# A nanobody against a bacterial RelE/ParE family toxin

The starting design was a nanobody seated against the helices and a neighbouring strand of a RelE/ParE family toxin, from a bacterial type II toxin-antitoxin system. All structures and changes in binding described here came from computation, not experiment.

Target: MKLLVTTTPEADAQIRTIDDWWRENRRASPDLFLDELSNAFEILARAPEIGRPYRRSPVHGTRRLLLRATRHHVYYVPGEHEVRVLAVWHGERGVGPPLMAK

Starting nanobody: QVQLVESGGGSVQAGGSLRLSCVASGDGHPSPMRGWFRQAPGKEREGVAALNIILQKYYYADSVKGRFTVSLDNAKNTVYLQMNSLKPEDTALYYCAASSSIKAIKLSESDMDYWGQGTQVTVSA

Numbering runs sequentially along each chain, not by an antibody scheme, and all mutations were in the nanobody.

In CDR1, Pro30 rested on the target's strand residue Leu4. In CDR2, Ile54 lay against target Asp12 and Ile15 and made a backbone hydrogen bond to Arg16, while Leu55 met target Leu34 and Gln56 met target Arg16. In CDR3, Ile102 covered a largely hydrophobic target patch of Leu34, Leu37, Ser38 and Phe41, and Lys103 formed a salt bridge with target Asp35.

## The strand edge and the CDR2 contacts

With glycine in place of Pro30 and asparagine in place of Ser100, predicted affinity was about level with the start. Asn100 gained hydrogen bonds to the target backbone at Leu3 and Val5, but Gly30 only grazed the strand. Gain and loss may have cancelled, and neither mutation was kept.

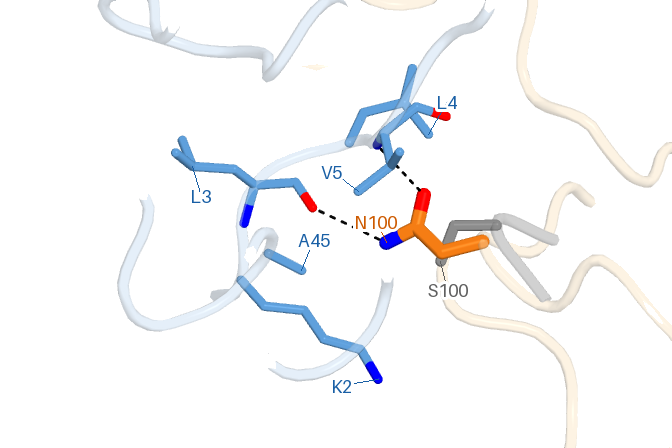
Asparagine in place of Ser100 near target Leu3, Leu4 and Val5, with the old side chain gray, the new one orange and target residues blue. Each close-up shows one of several predicted models, with close polar atoms joined by dashes; the text goes by what most predictions agree on, which may be fewer bonds.

The next design had isoleucine in place of Asp27, leucine in place of Ile54 and tyrosine in place of Lys103. It scored below the start in predicted binding and could not be placed reliably. Tyrosine cannot reproduce the salt bridge to target Asp35, which is one plausible cause.

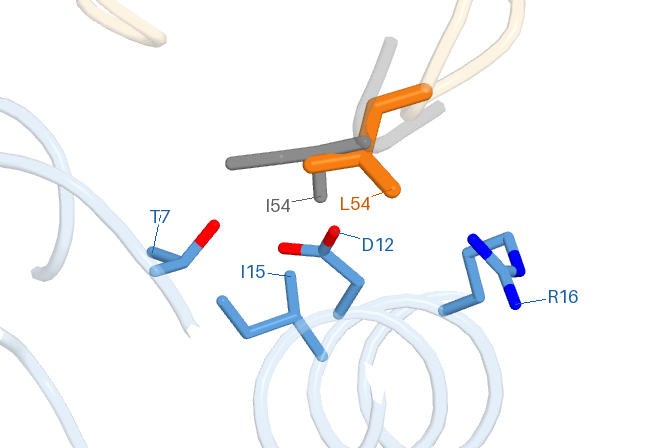
Leucine in place of Ile54, with target Asp12, Ile15 and Arg16.

Phenylalanine in place of Pro30, together with tyrosine in place of Leu55, weakened the modelled interaction. Both put rings where smaller side chains had met target leucines, but without a dependable pose neither could be singled out.

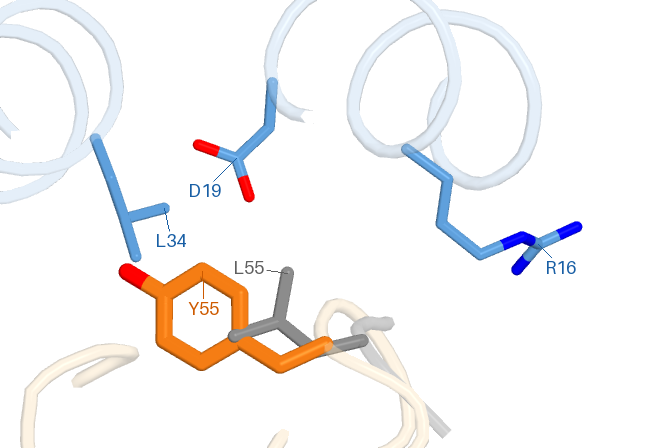
Tyrosine in place of Leu55, laid onto the earlier pose beside target Arg16, Asp19 and Leu34.

Glutamate in place of Asp27 and arginine in place of Lys57 raised predicted affinity. Position 27 had no steady contact before or after. Lys57 had none either, whereas Arg57 formed salt bridges with target Asp19 and Asp20, despite the nearby positive Arg23. Arginine's broad charged group suits neighbouring carboxylates, making it the likelier contributor. This became the running best.

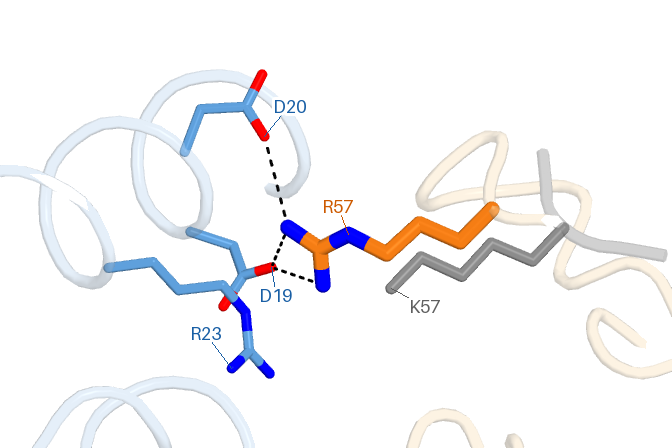
Arginine in place of Lys57, with target Asp19, Asp20 and Arg23.

## The hydrophobic face of the helices

Glutamate in place of Pro30 with glycine in place of Ile102 scored far below the running best in predicted binding. The pose became uncertain. Pro30 had no steady contact in the running best, so suspicion falls on stripping away the side chain that covered target Leu37 and Phe41.

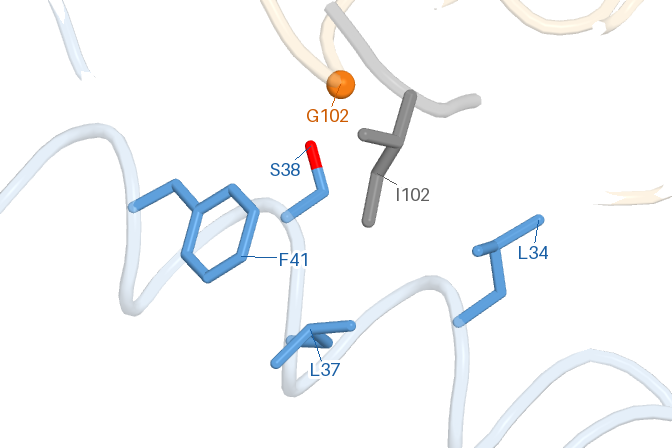
Glycine in place of Ile102, laid onto the earlier pose beside target Leu34, Leu37, Ser38 and Phe41.

With tyrosine in place of His29 and asparagine in place of Leu55, the modelled interaction became much weaker, and no clear pose emerged. His29 had only brushed the strand, while Leu55 had leaned on target Asp19 and Leu34. A short polar amide is probably a poor partner for that leucine.

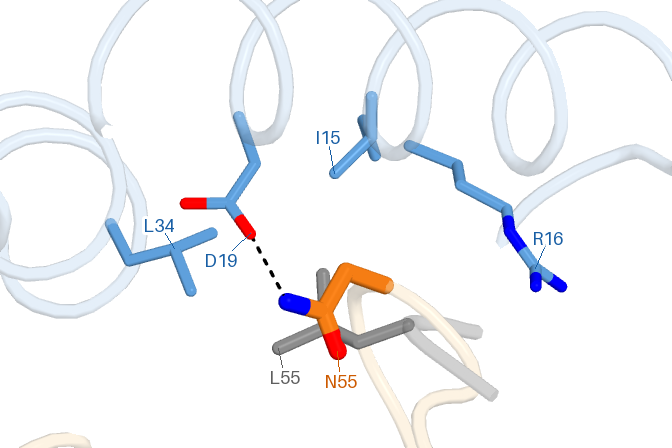
Asparagine in place of Leu55, with target Ile15, Arg16, Asp19 and Leu34.

Predicted affinity was lower with lysine in place of Ile54 and tryptophan in place of Gln56. The complex was too uncertain to read, though lysine would bring a positive charge toward target Ile15 and Arg16.

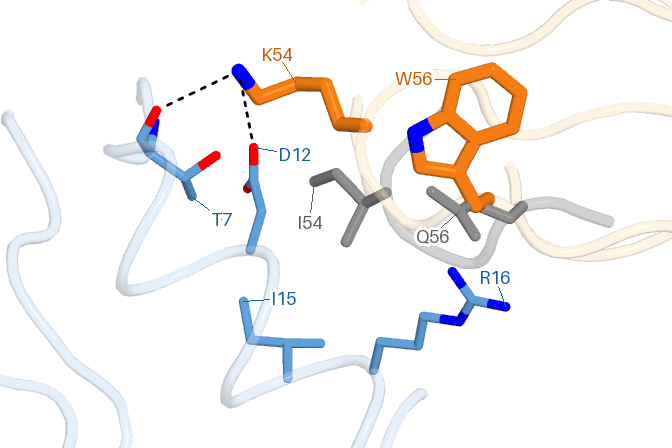
Lysine in place of Ile54 and tryptophan in place of Gln56, near target Asp12, Ile15 and Arg16.

Methionine in place of Ile54, again with tryptophan in place of Gln56, also lowered predicted affinity and left the pose unresolved. Methionine is uncharged, so charge alone could not explain both results. The shared tryptophan may have crowded target Arg16, or both replacements for Ile54 may have fitted poorly.

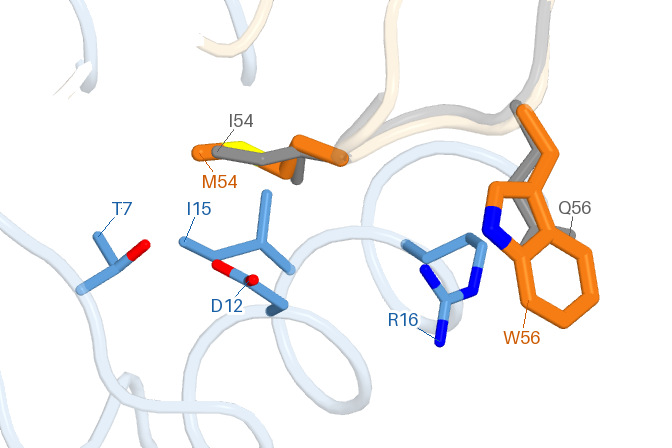
Methionine in place of Ile54 and tryptophan in place of Gln56, near target Asp12, Ile15 and Arg16.

A design with leucine in place of Gly28 and glutamate in place of Ile102 scored far below the running best, without a trustworthy model of the complex. Gly28 had been peripheral. Pressing a carboxylate into the target's hydrophobic patch would be costly, and seems the likelier problem.

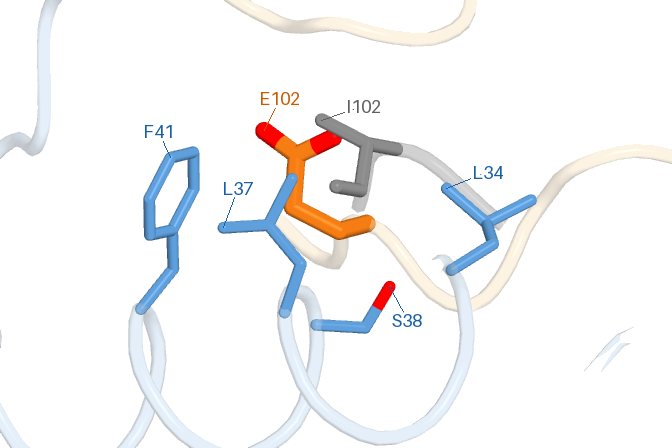
Glutamate in place of Ile102, with target Leu34, Leu37, Ser38 and Phe41.

Glutamine in place of Leu55 and phenylalanine in place of Tyr114 gave a weaker modelled interaction and no reliable placement. Tyr114 had made no steady contact, which points again to losing Leu55's fit against target Leu34.

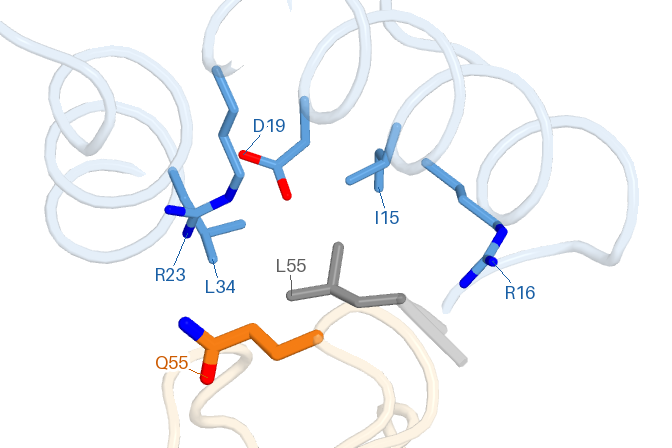
Glutamine in place of Leu55, with target Arg16, Asp19 and Leu34.

## The charged rim and neighbouring loops

Leucine in place of Ile102, arginine in place of Lys103 and glutamate in place of Ala104 left predicted affinity essentially unchanged. The pose shifted, but Leu102 covered the same patch and added a backbone hydrogen bond to target Ser38. Arg103 kept the salt bridge to target Asp35 and hydrogen-bonded to Asn39, while Glu104 skimmed the target's like-charged Asp31. The added contacts brought no net gain, and the running best stood.

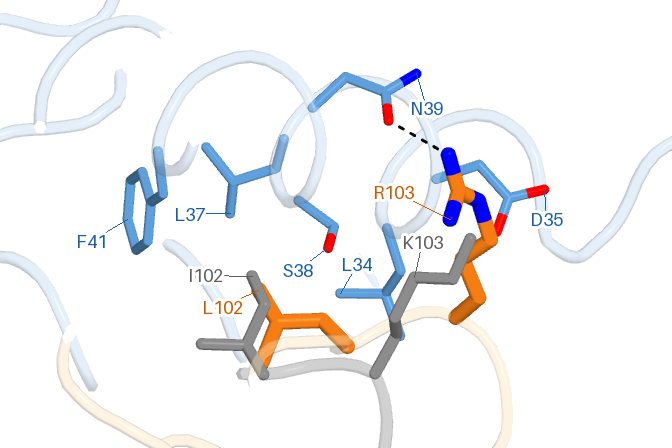
Leucine in place of Ile102 and arginine in place of Lys103, with target Leu34, Asp35, Ser38, Asn39 and Phe41.

Arginine in place of Ile54 with tyrosine in place of Arg57 made predicted affinity far lower. No pose was convincing, but the pair removed both a hydrophobic partner for target Ile15 and the charge that had engaged Asp19 and Asp20.

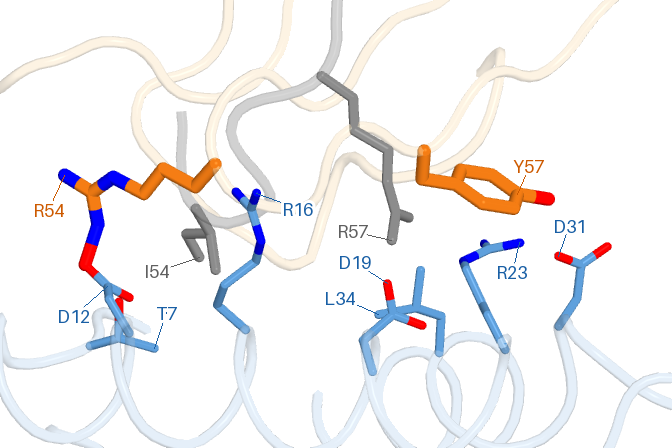
Arginine in place of Ile54 and tyrosine in place of Arg57, near target Asp12, Arg16, Asp19 and Arg23.

The modelled interaction weakened with phenylalanine in place of His29, glycine in place of Pro30 and threonine in place of Ile54. Phe29 and Gly30 made only glancing contacts. Thr54 retained isoleucine's partners and added hydrogen bonds to target Thr7 and Asp12, and the nanobody's Asp113 gained a salt bridge to target Lys2. These contacts do not explain the decline.

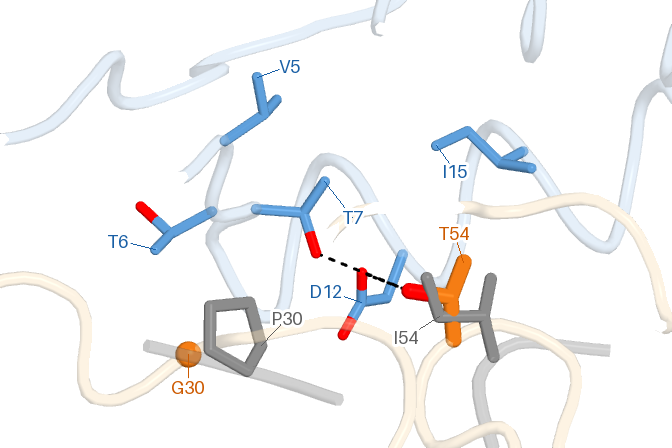
Threonine in place of Ile54 and glycine in place of Pro30, with target Thr6, Thr7, Asp12 and Ile15.

Isoleucine in place of Leu55 and asparagine in place of Gln56 lowered predicted affinity, leaving the binding mode unclear. Both were conservative mutations, suggesting that shape and reach mattered beside target Leu34 or Arg16.

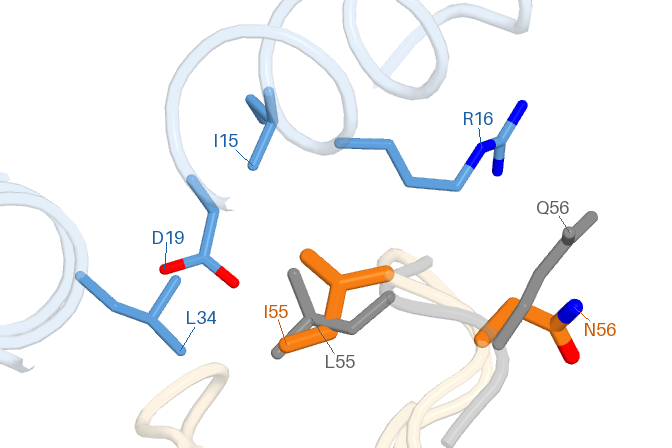
Isoleucine in place of Leu55 and asparagine in place of Gln56, with target Arg16, Asp19 and Leu34.

With histidine in place of Asn52, arginine in place of Lys103 and glutamate in place of Ala104, the modelled interaction became much stronger. Arg103 kept the salt bridge to target Asp35 and hydrogen-bonded to Ser38 and Asn39. Where alanine had made no steady contact, Glu104 paired with target Arg23. Position 52 had no steady contact either way.

The same arginine and glutamate had brought no gain alongside Leu102, when the Arg23 bridge was absent. Keeping Ile102 or an indirect effect of His52 may have made the difference. All three mutations entered the running best.

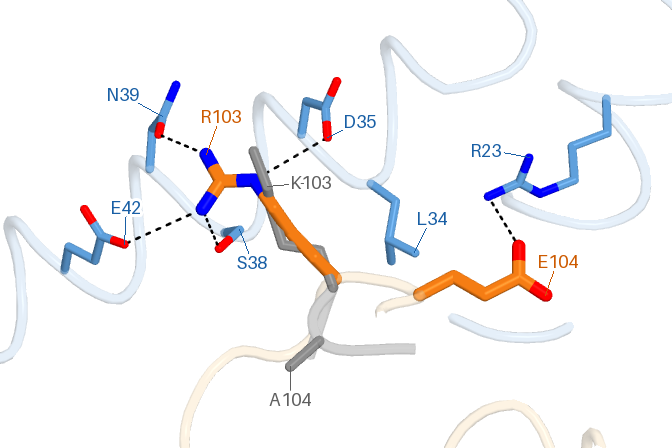
Arginine in place of Lys103 and glutamate in place of Ala104, with target Arg23, Asp35, Ser38 and Asn39.

Arginine in place of Gln56 and valine in place of Ile102 left predicted affinity about the same. Arg56 still lay along target Arg16 despite their like charges. The shorter Val102 kept target Leu37 and Ser38 but lost Phe41. The pair seemed tolerated but was not kept.

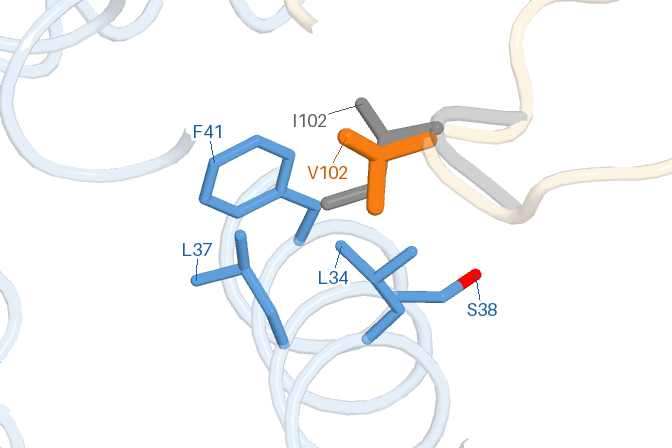
Valine in place of Ile102, with target Leu34, Leu37, Ser38 and Phe41.

## The acidic pair and the strand

Predicted affinity fell sharply with phenylalanine in place of Gly28 and asparagine in place of Arg57. Phe28 merely brushed target Leu4, as glycine had. Asn57 lost both salt bridges to target Asp19 and Asp20, and the pose shifted, consistent with arginine anchoring this side.

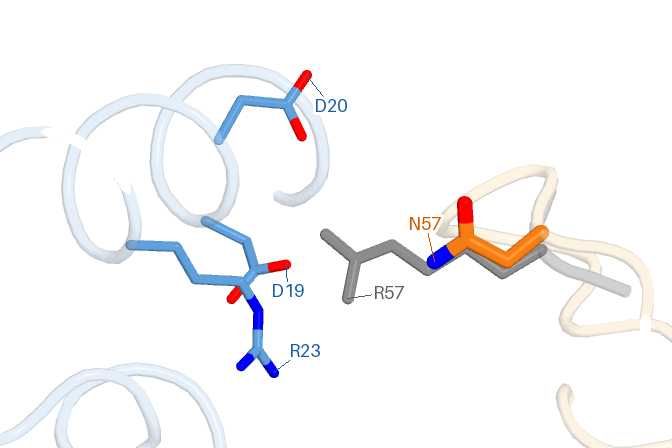
Asparagine in place of Arg57, with target Asp19, Asp20 and Arg23.

Phenylalanine in place of Pro30 with serine in place of Ile105 scored above the running best in predicted binding, and both were kept. Proline had contacted only target Leu4, whereas the ring spanned Val5, Thr6, Thr7 and Phe41, and the nanobody's Ile102 gained target Ile15. Position 105 had no steady contact before or after, so the ring is the likelier contributor. The earlier decline with Phe30 may have reflected the accompanying Tyr55 or the different background.

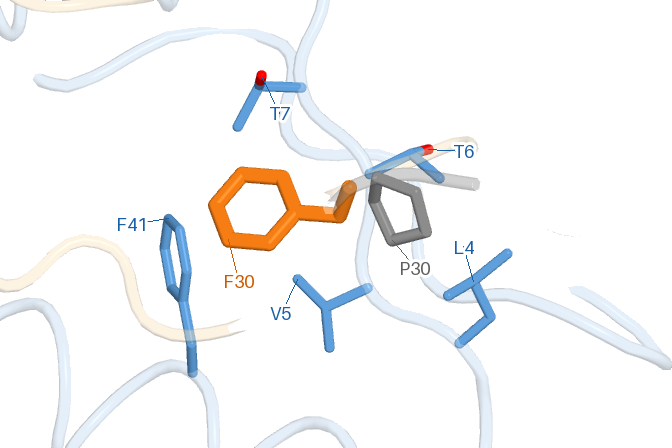
Phenylalanine in place of Pro30, with target Leu4, Val5, Thr6, Thr7 and Phe41.

## The whole interface

That design was the overall best, with a confidently modelled interface and far higher predicted affinity than the start. It carried Glu27, Phe30, His52, Arg57, Arg103, Glu104 and Ser105.

Final nanobody: QVQLVESGGGSVQAGGSLRLSCVASGEGHFSPMRGWFRQAPGKEREGVAALHIILQRYYYADSVKGRFTVSLDNAKNTVYLQMNSLKPEDTALYYCAASSSIRESKLSESDMDYWGQGTQVTVSA

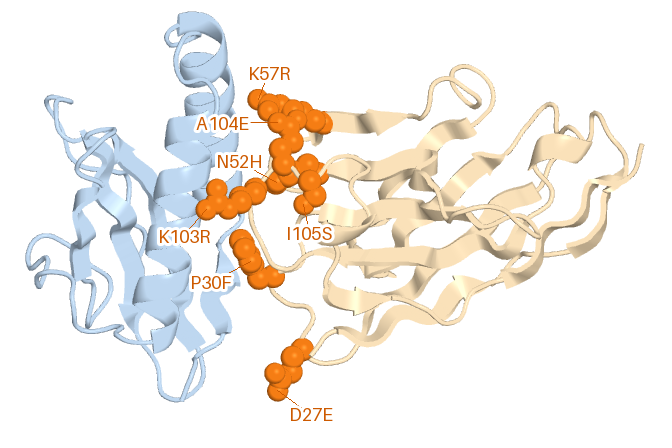
The final complex, with the target pale blue, the nanobody pale orange and side chains that differ from the start as orange spheres.

The predictions favored a hydrophobic centre: phenylalanine at nanobody position 30 against the target's strand and Phe41, Ile54 against target Ile15, Leu55 against target Leu34, and a branched aliphatic side chain at 102, where isoleucine finished against target Ile15 and Ser38. Around it they favored matched charges, with Arg57 facing target Asp19 and Asp20, Arg103 facing target Asp35, and Glu104 facing target Arg23.

They argued against glycine or glutamate at 102, uncharged side chains at 57, tryptophan at 56, and the replacements tried for Ile54 and Leu55. Since mutations always came in groups, each of these preferences remains an inference.